Substitutions in a nanobody directed at an ATP synthase delta/epsilon domain

The binder covers a surface made largely of β-strands and an adjoining loop, where aromatic and aliphatic side chains lie among charged and polar ones. This surface belongs to the target, an ATP synthase F1 complex delta/epsilon subunit N-terminal domain-containing protein from Candidatus Wildermuthbacteria. The binder is a nanobody of 120 residues. All structures and outcomes described here are model predictions, and none has been tested by experiment.

Target sequence: MMFPLSIFAFDREVFTGSARSLSVPGALGRMQILPDHIPIVSSLVAGEVVIEKEDGTRETLPIESGILEVNKKEVVALVNF

Starting nanobody sequence: QVQLQESGGGLVQPGGSLRLSCAASGSTFSDLVMGWYRQDPGKGRELVALILTNGRTRYAGSVKGRFTISRDNAKNTVYLEMSSLKPEDTAVYYCNALAKDSGGIIVRFWGQGTQVTVSS

Predicted starting complex, target first:
């Protein structure tokens, strides 16, 4: 089971596709986003964003900061490297 | 400190069109990521469209092909051109700006919102 995910930097699209999970460095600790996660808005701190992609492979993004938005239709993040 | 002022909302019939505008001040506009969000009564706020500093755009699936976000950096203004409007597009539409502060932290600014009502 998967969810739509879009990750942007200020000046480019970083990732668009389906993900099995997303692990992020939330301000209050690391968070894992799975399909059907409750809606949230969270600040991201320095750390690694880990995308488990549709094919089961992982992509890791070392970020300096970000904002994560989860809603019923999709997950969107804006990150700063 | 970024200030945002929306305009262009109103009442339209289904199938109609509207153009929303949002004037920004208080920061270098070309460095901002700009967007439009909307909120139905009793529901959460959702992303409608996003435009990056390089002009790259992203749309919610429900509006793709009907709405167009654009920016005019010379006028410090972002637009949302809405066509083929449906009753489910009825919402308060908010302009949103994302900026980096001096420490690299992403800071979000909101306008006051403009009402769009699609009704026969």
């Amino acid at each position: 089971m998967m969810f739509p995910l879009s990750i942007f930097a200020f000046d480019r699209e970083v990732f668009t596709g389906s993900a099995r999970s997303l692990s992020v460095p939330g301000a209050l600790g690391r968070m894992q986003i799975l399909p059907d996660h409750i809606p949230i808005v969270s600040s991201l701190v320095a750390g690694e964003v880990v995308i488990e992609k549709e094919d089961g492979t992982r992509e890791t993004l070392p970020i300096e900061s970000g904002i994560l938005e989860v809603n019923k239709k999709e997950v969107v993040a804006l990150v700063n490297f | 400190q970024v200030q945002l002022q929306e305009s262009g909302g109103g009442l339209v019939q289904p199938g109609g069109s509207l153009r929303l505008s949002c004037a920004a001040s208080g920061s270098t506009f070309s460095d901002l990521v700009m967007g439009w969000y909307r909120q139905d009564p009793g529901k959460g706020r959702e992303l409608v469209a996003l435009i990056l500093t390089n002009g790259r755009t992203r749309y919610a699936g429900s509006v793709k092909g009907r709405f167009t976000i654009s920016r005019d950096n010379a006028k410090n203004t972002v637009y949302l051109e809405m066509s083929s409007l449906k009753p489910e597009d009825t919402a308060v539409y908010y302009c949103n700006a994302l900026a980096k502060d001096s420490g690299g932290i992403i800071v979000r600014f909101w306008g006051q919102g403009t009402q769009v009502t699609v009704s026969s």

Numbering is sequential along each chain and follows no antibody scheme. In the starting complex, the binder's CDR2 lies along the target from Ser6 to Glu13, while CDR3 reaches target Phe10, Ser65 to Glu69, and Leu78 to Asn80. Each mutant carries one edit in the binder and is compared with the parent, the best design so far.

For L98F in CDR3, the model predicts improved binding. Leu98 touches only target Leu78, whereas Phe98 also reaches target Ile67, which binder Arg108 no longer contacts. Binder Ile106 gains a contact with target Asn80. The broad ring probably covers this nonpolar patch more fully than leucine does. This mutant becomes the parent.

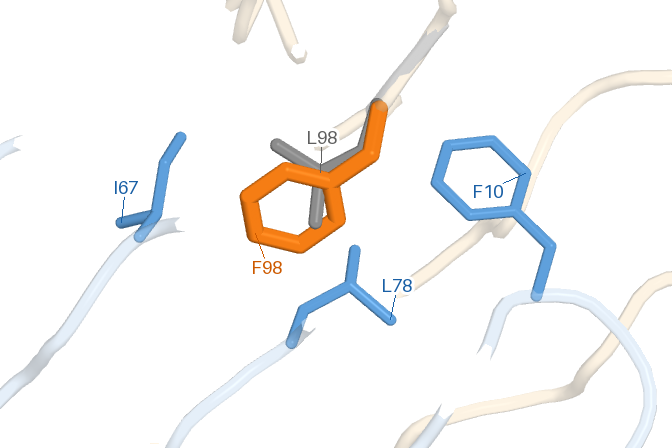
The L98F site with target Phe10, Ile67 and Leu78; in all close-ups the old side chain is gray, the new one orange and the target's residues blue. Dashes in these pictures mark polar contacts in a single prediction; the discussion ignores those that don't recur across predictions.

T53F in CDR2 leaves the predicted hold on the target much looser. Thr53 rests against target Phe10 and hydrogen-bonds to its backbone through both main chain and side chain. Phe53 keeps the main-chain bond and touches target Phe10 and Asp11, but has no hydroxyl for the side-chain bond. Losing that bond and crowding the target loop are both plausible costs, and Thr53 stays.

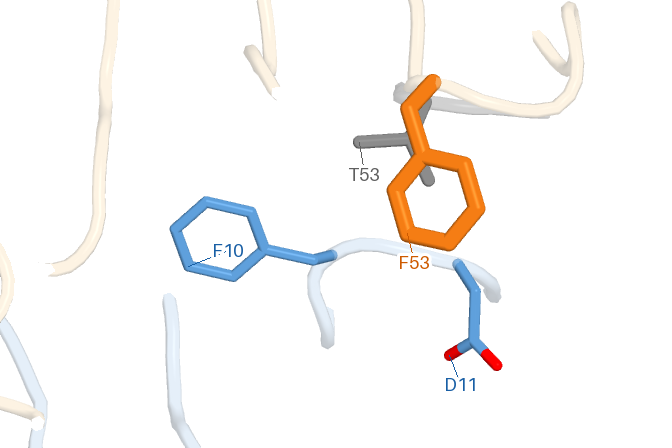
The T53F site with target Phe10 and Asp11.

The F98R substitution reduces computed affinity. Arg98 still lies against target Ile67 and Leu78 and adds a salt bridge to target Glu69, and binder Arg108 returns to Ile67. However, binder Gly104 loses its hydrogen bond to target Asn80, and binder Ile106 loses contact with Ile67 and Asn80. The new charge pair apparently does not make up for replacing the ring and disturbing the rest of CDR3.

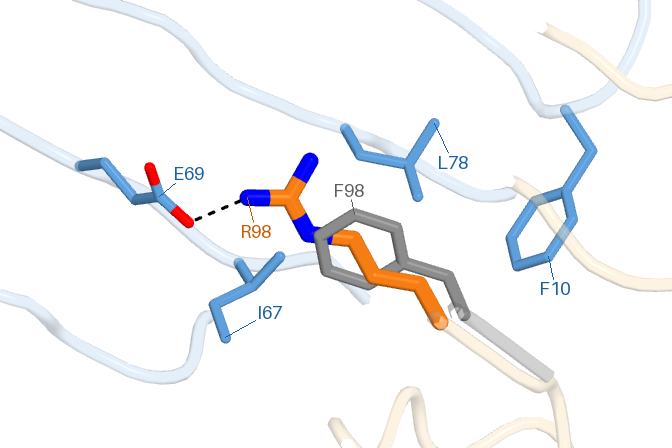
The F98R site with target Phe10, Ile67, Glu69 and Leu78.

Applied to the same parent, F98P is predicted to be highly detrimental. The model cannot place this mutant on the target with confidence, so its contacts cannot be compared. Proline removes the ring that covers target Ile67 and Leu78, and its constrained backbone may also distort the base of CDR3.

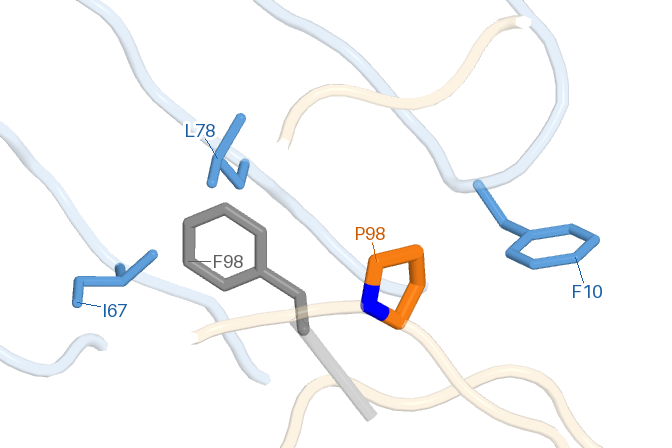
The F98P site with target Phe10, Ile67 and Leu78.

When T53S is introduced, predicted affinity falls. Ser53 preserves threonine's hydrogen bonds to the backbone of target Phe10 but no longer packs against that residue. Together with T53F, this suggests that the position needs both the hydroxyl and the small nonpolar surface of the methyl group. The parent is retained.

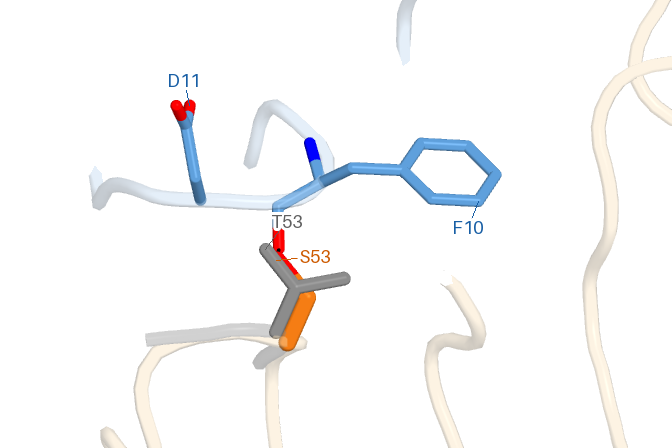
The T53S site with target Phe10 and Asp11.

The G104H mutant, edited in CDR3, is modelled as associating about as readily as the parent. Glycine and histidine both hydrogen-bond to target Ser65 and Asn80 through the binder's main chain, and the imidazole adds no contact. The side chain thus seems to matter little in this exchange, and the edit is not adopted.

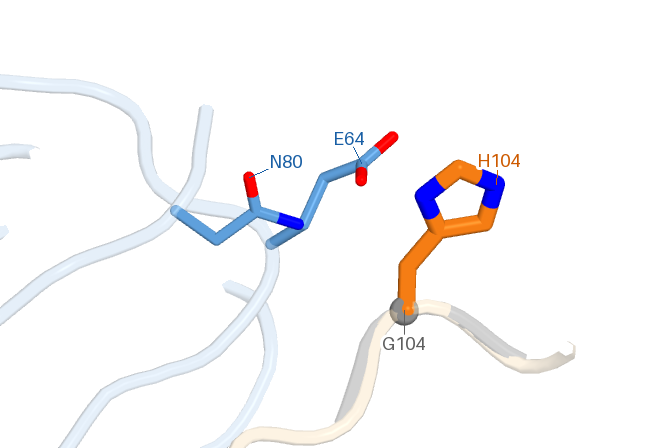
The G104H site with target Glu64 and Asn80.

For F98V, the model predicts severely impaired binding. Val98 touches target Phe10 and Leu78 but gives up Ile67. Binder Arg108 regains Ile67, while binder Ile106 loses target Leu78. A short, branched side chain probably leaves the space occupied by the ring underfilled, so Phe98 stays.

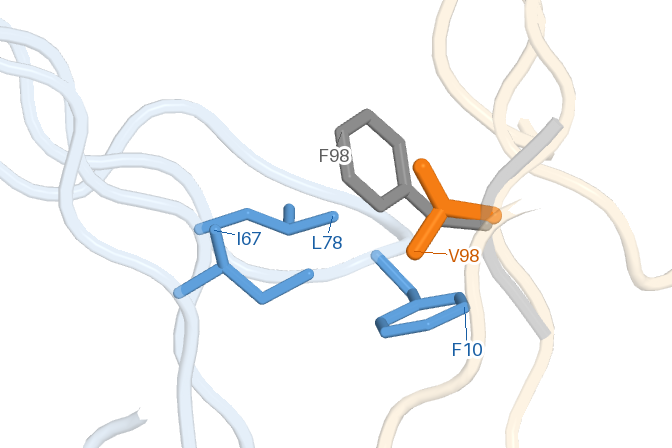
The F98V site with target Phe10, Ile67 and Leu78.

R108G in CDR3 loosens the predicted hold on the target. Arg108 forms a salt bridge with target Glu69, whereas glycine only grazes target Ile67. A new contact between binder Leu52 and target Phe10 does not compensate. The lost charge pair is the likely cause, although glycine may also make the loop more flexible. Arg108 is kept.

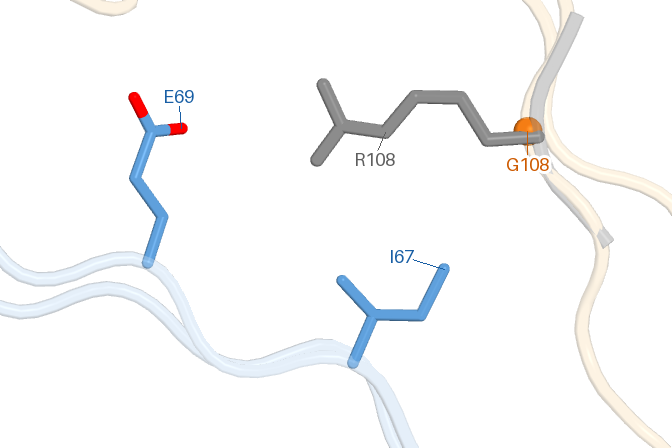
The R108G site with target Ile67 and Glu69.

The I106L substitution, also in CDR3, lowers computed affinity. Ile106 nestles among target Phe10, Gly66, Ile67, Leu78, Val79 and Asn80. Leucine keeps most of these neighbors but trades Val79 for Ser65. Because the two side chains are isomers, the result points to shape, with the β-branched isoleucine apparently fitting better. The parent is unchanged.

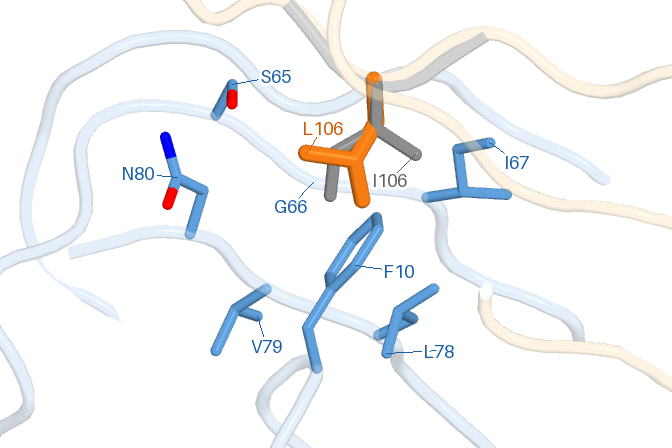
The I106L site with target Phe10, Ser65, Gly66, Ile67, Leu78, Val79 and Asn80.

F98M is predicted to be detrimental to binding. Met98 retains target Leu78 but not Ile67, which is again contacted by binder Arg108. Methionine is long and nonpolar, yet its flexible chain seems a poor substitute for a flat, rigid ring. It is not carried forward.

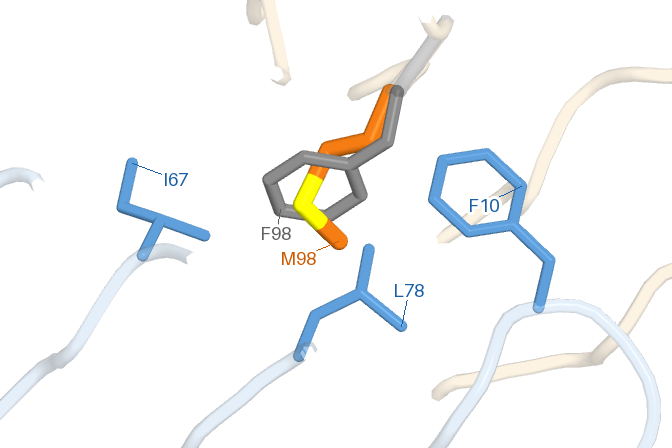
The F98M site with target Phe10, Ile67 and Leu78.

With K100L in CDR3, predicted affinity rises. Lys100 lies against target Phe10 and Asn80 and hydrogen-bonds to the latter. Leu100 keeps contact with both and gives up the hydrogen bond. A compact nonpolar side chain may suit the neighborhood of Phe10 better than a flexible, charged one that is costly to strip of water. This mutant, carrying L98F and K100L, becomes the parent.

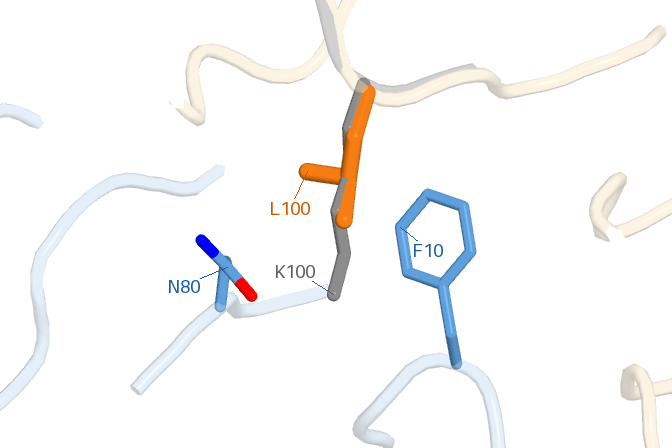
The K100L site with target Phe10 and Asn80.

The L52Y mutant, edited in CDR2, is modelled as associating far less readily than this parent. Leu52 touches target Phe8 and Arg12, and tyrosine extends the contact to Phe10, Asp11 and Glu13. Elsewhere, binder Leu47 loses target Val76, and binder Gly104 loses its hydrogen bond to target Asn80. The larger ring may push the binder out of position, so that local gains come at a cost across the interface. Leu52 stays.

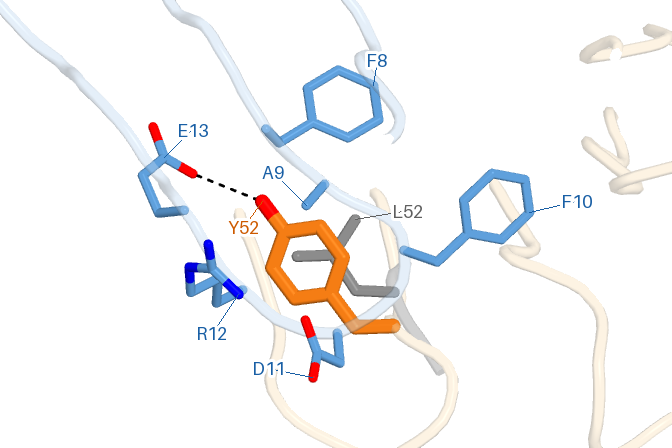
The L52Y site with target Phe8, Ala9, Phe10, Asp11, Arg12 and Glu13.

For F98L, which restores the starting residue, the model predicts severely impaired binding. In the current parent, Phe98 touches target Phe10 as well as Ile67 and Leu78, whereas leucine reaches only Leu78. The ring therefore appears to remain important with Leu100 present, and it is kept.

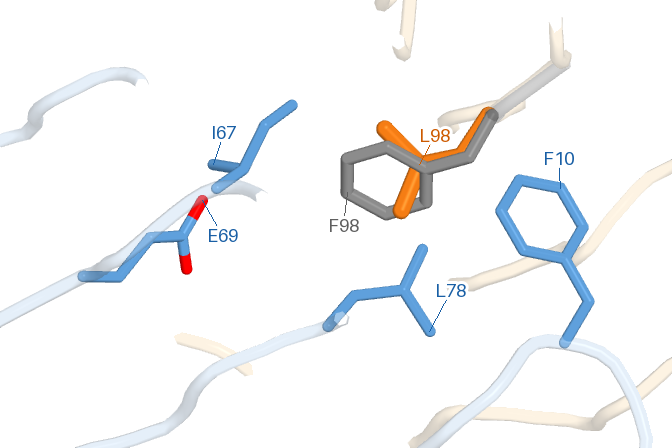
The F98L site with target Phe10, Ile67, Glu69 and Leu78.

I106D leaves the predicted hold on the target far weaker, and no reliable bound arrangement emerges. The edit places a carboxylate where isoleucine sits among target Phe10, Ile67, Leu78 and Val79. Burying a charge in these nonpolar surroundings is probably very unfavorable, and the edit is discarded.

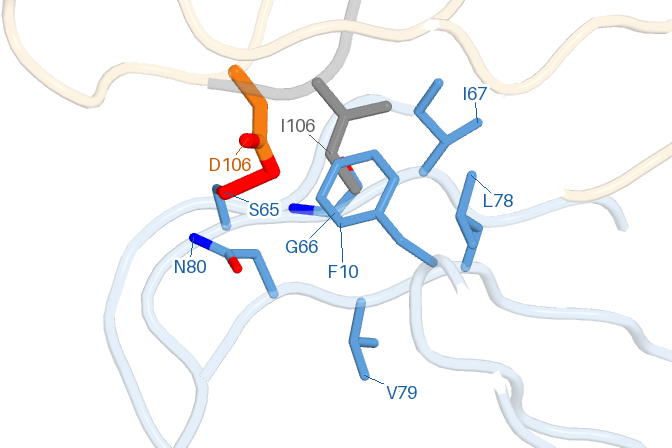
The I106D site with target Phe10, Ser65, Gly66, Ile67, Leu78, Val79 and Asn80.

The V33I substitution in CDR1 reduces computed affinity. Val33 touches target Phe10 in this parent, and isoleucine reaches target Leu78 as well. The contacts do not explain the decline, though the extra carbon might crowd an already filled space. Val33 is retained.

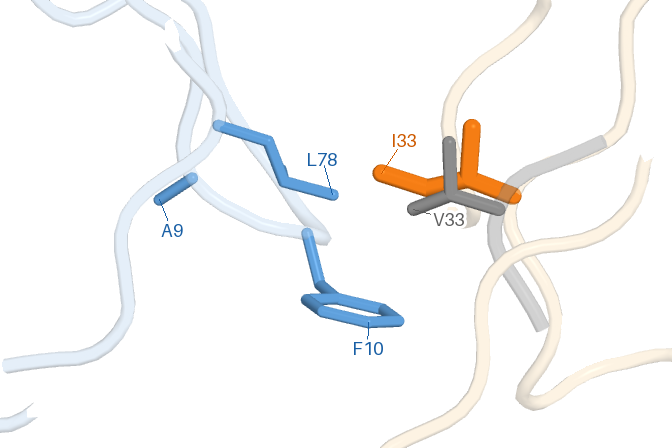
The V33I site with target Ala9, Phe10 and Leu78.

R58H in CDR2 is predicted to be beneficial. Arg58 hydrogen-bonds to target Ser6, rests on Phe8 and forms a salt bridge with Glu74. His58 keeps Phe8, gives up Ser6, hydrogen-bonds to Glu74 and gains target Val76. The salt bridge between binder Glu46 and target Lys73 also disappears. A compact polar ring may fit between Phe8 and Val76 well enough to outweigh these losses. The edit joins L98F and K100L in the new parent.

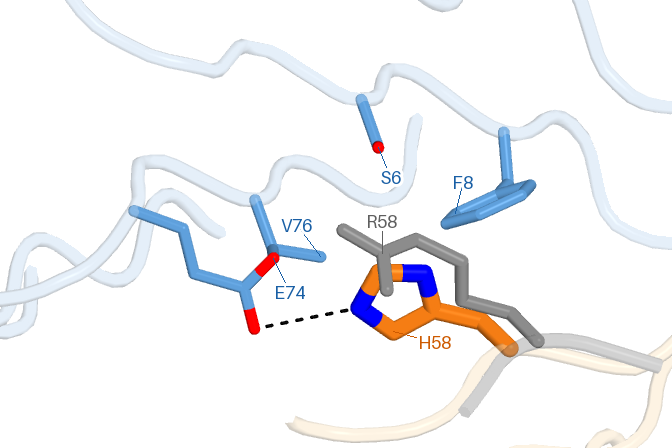
The R58H site with target Ser6, Phe8, Glu74 and Val76.

When A99K is introduced into CDR3, predicted affinity holds about steady. Both alanine and lysine make only marginal contact with target Phe10, and binder Ile106 loses target Asn80 without evident cost. The side chain probably points away from the interface. The parent remains in place.

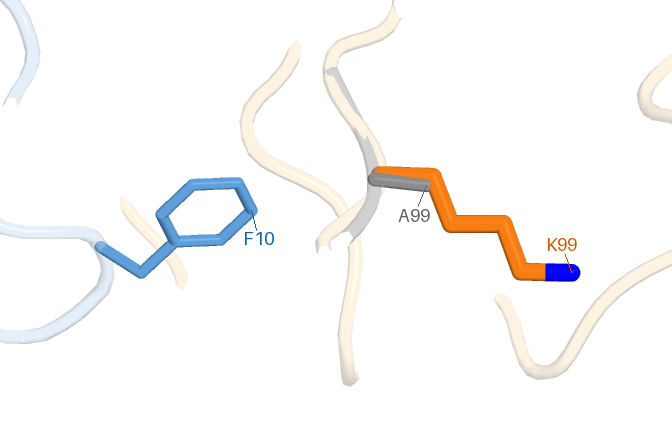
The A99K site with target Phe10.

The H58Y mutant is modelled as associating less readily than the parent. Tyr58 keeps the contacts with target Phe8 and Val76 and the hydrogen bond to Glu74, and it also touches target Ser6. Nothing in these contacts accounts for the loss, although the longer ring may fit less comfortably. His58 stays.

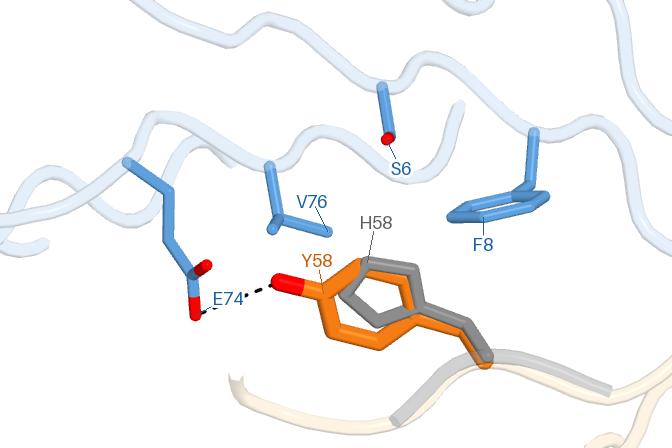
The H58Y site with target Ser6, Phe8, Glu74 and Val76.

For A99E, the model predicts essentially unaltered binding. Glutamate, like alanine, only brushes target Phe10, and binder Ile106 again loses target Asn80. Similar results with opposite charges suggest that position 99 contributes little directly. The edit is not adopted.

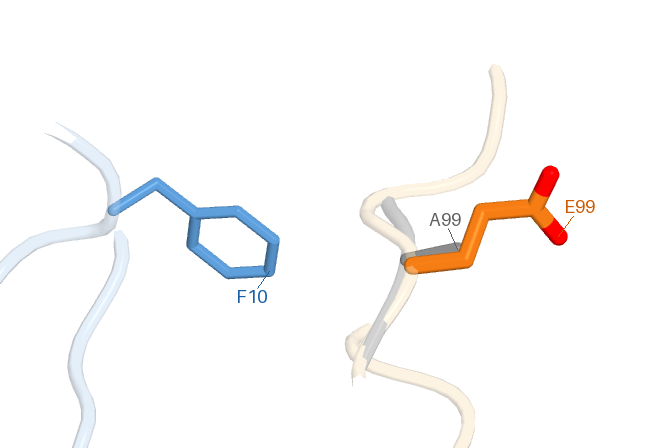
The A99E site with target Phe10.

The best design overall carries R58H, L98F and K100L. It is predicted to bind far better than the starting nanobody, and its interface is modelled with confidence.

Final nanobody sequence: QVQLQESGGGLVQPGGSLRLSCAASGSTFSDLVMGWYRQDPGKGRELVALILTNGRTHYAGSVKGRFTISRDNAKNTVYLEMSSLKPEDTAVYYCNAFALDSGGIIVRFWGQGTQVTVSS

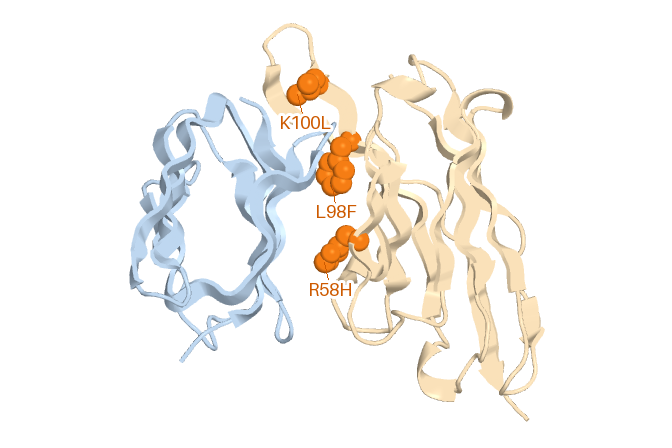
The whole final complex, with the target in pale blue, the binder in pale orange and the side chains that differ from the start as orange spheres.

The predictions favor a binder that covers target Phe10, Ile67 and Leu78 with closely fitted nonpolar side chains: phenylalanine at 98, isoleucine at 106, leucine at 100 and valine at 33. In CDR2, they favor leucine at 52 against target Phe8 and Arg12, threonine at 53 to pair a backbone-binding hydroxyl with packing against target Phe10, and histidine at 58 beside target Phe8, Val76 and Glu74. Arginine at 108 is preferred to glycine opposite target Glu69. Binder Tyr37, Asn54 and Arg56 make polar contacts with target Glu69, Asp11 and Glu13, respectively, but are not varied here. Positions 99 and 104 tolerate the replacements tried without gaining from them.

The predictions disfavor larger side chains at 33, 52 and 53, serine at 53, tyrosine in place of His58, leucine or aspartate at 106, and every tested alternative to the ring at 98. On this surface, they favor side chains of the right size and shape over those that merely add a contact or a salt bridge.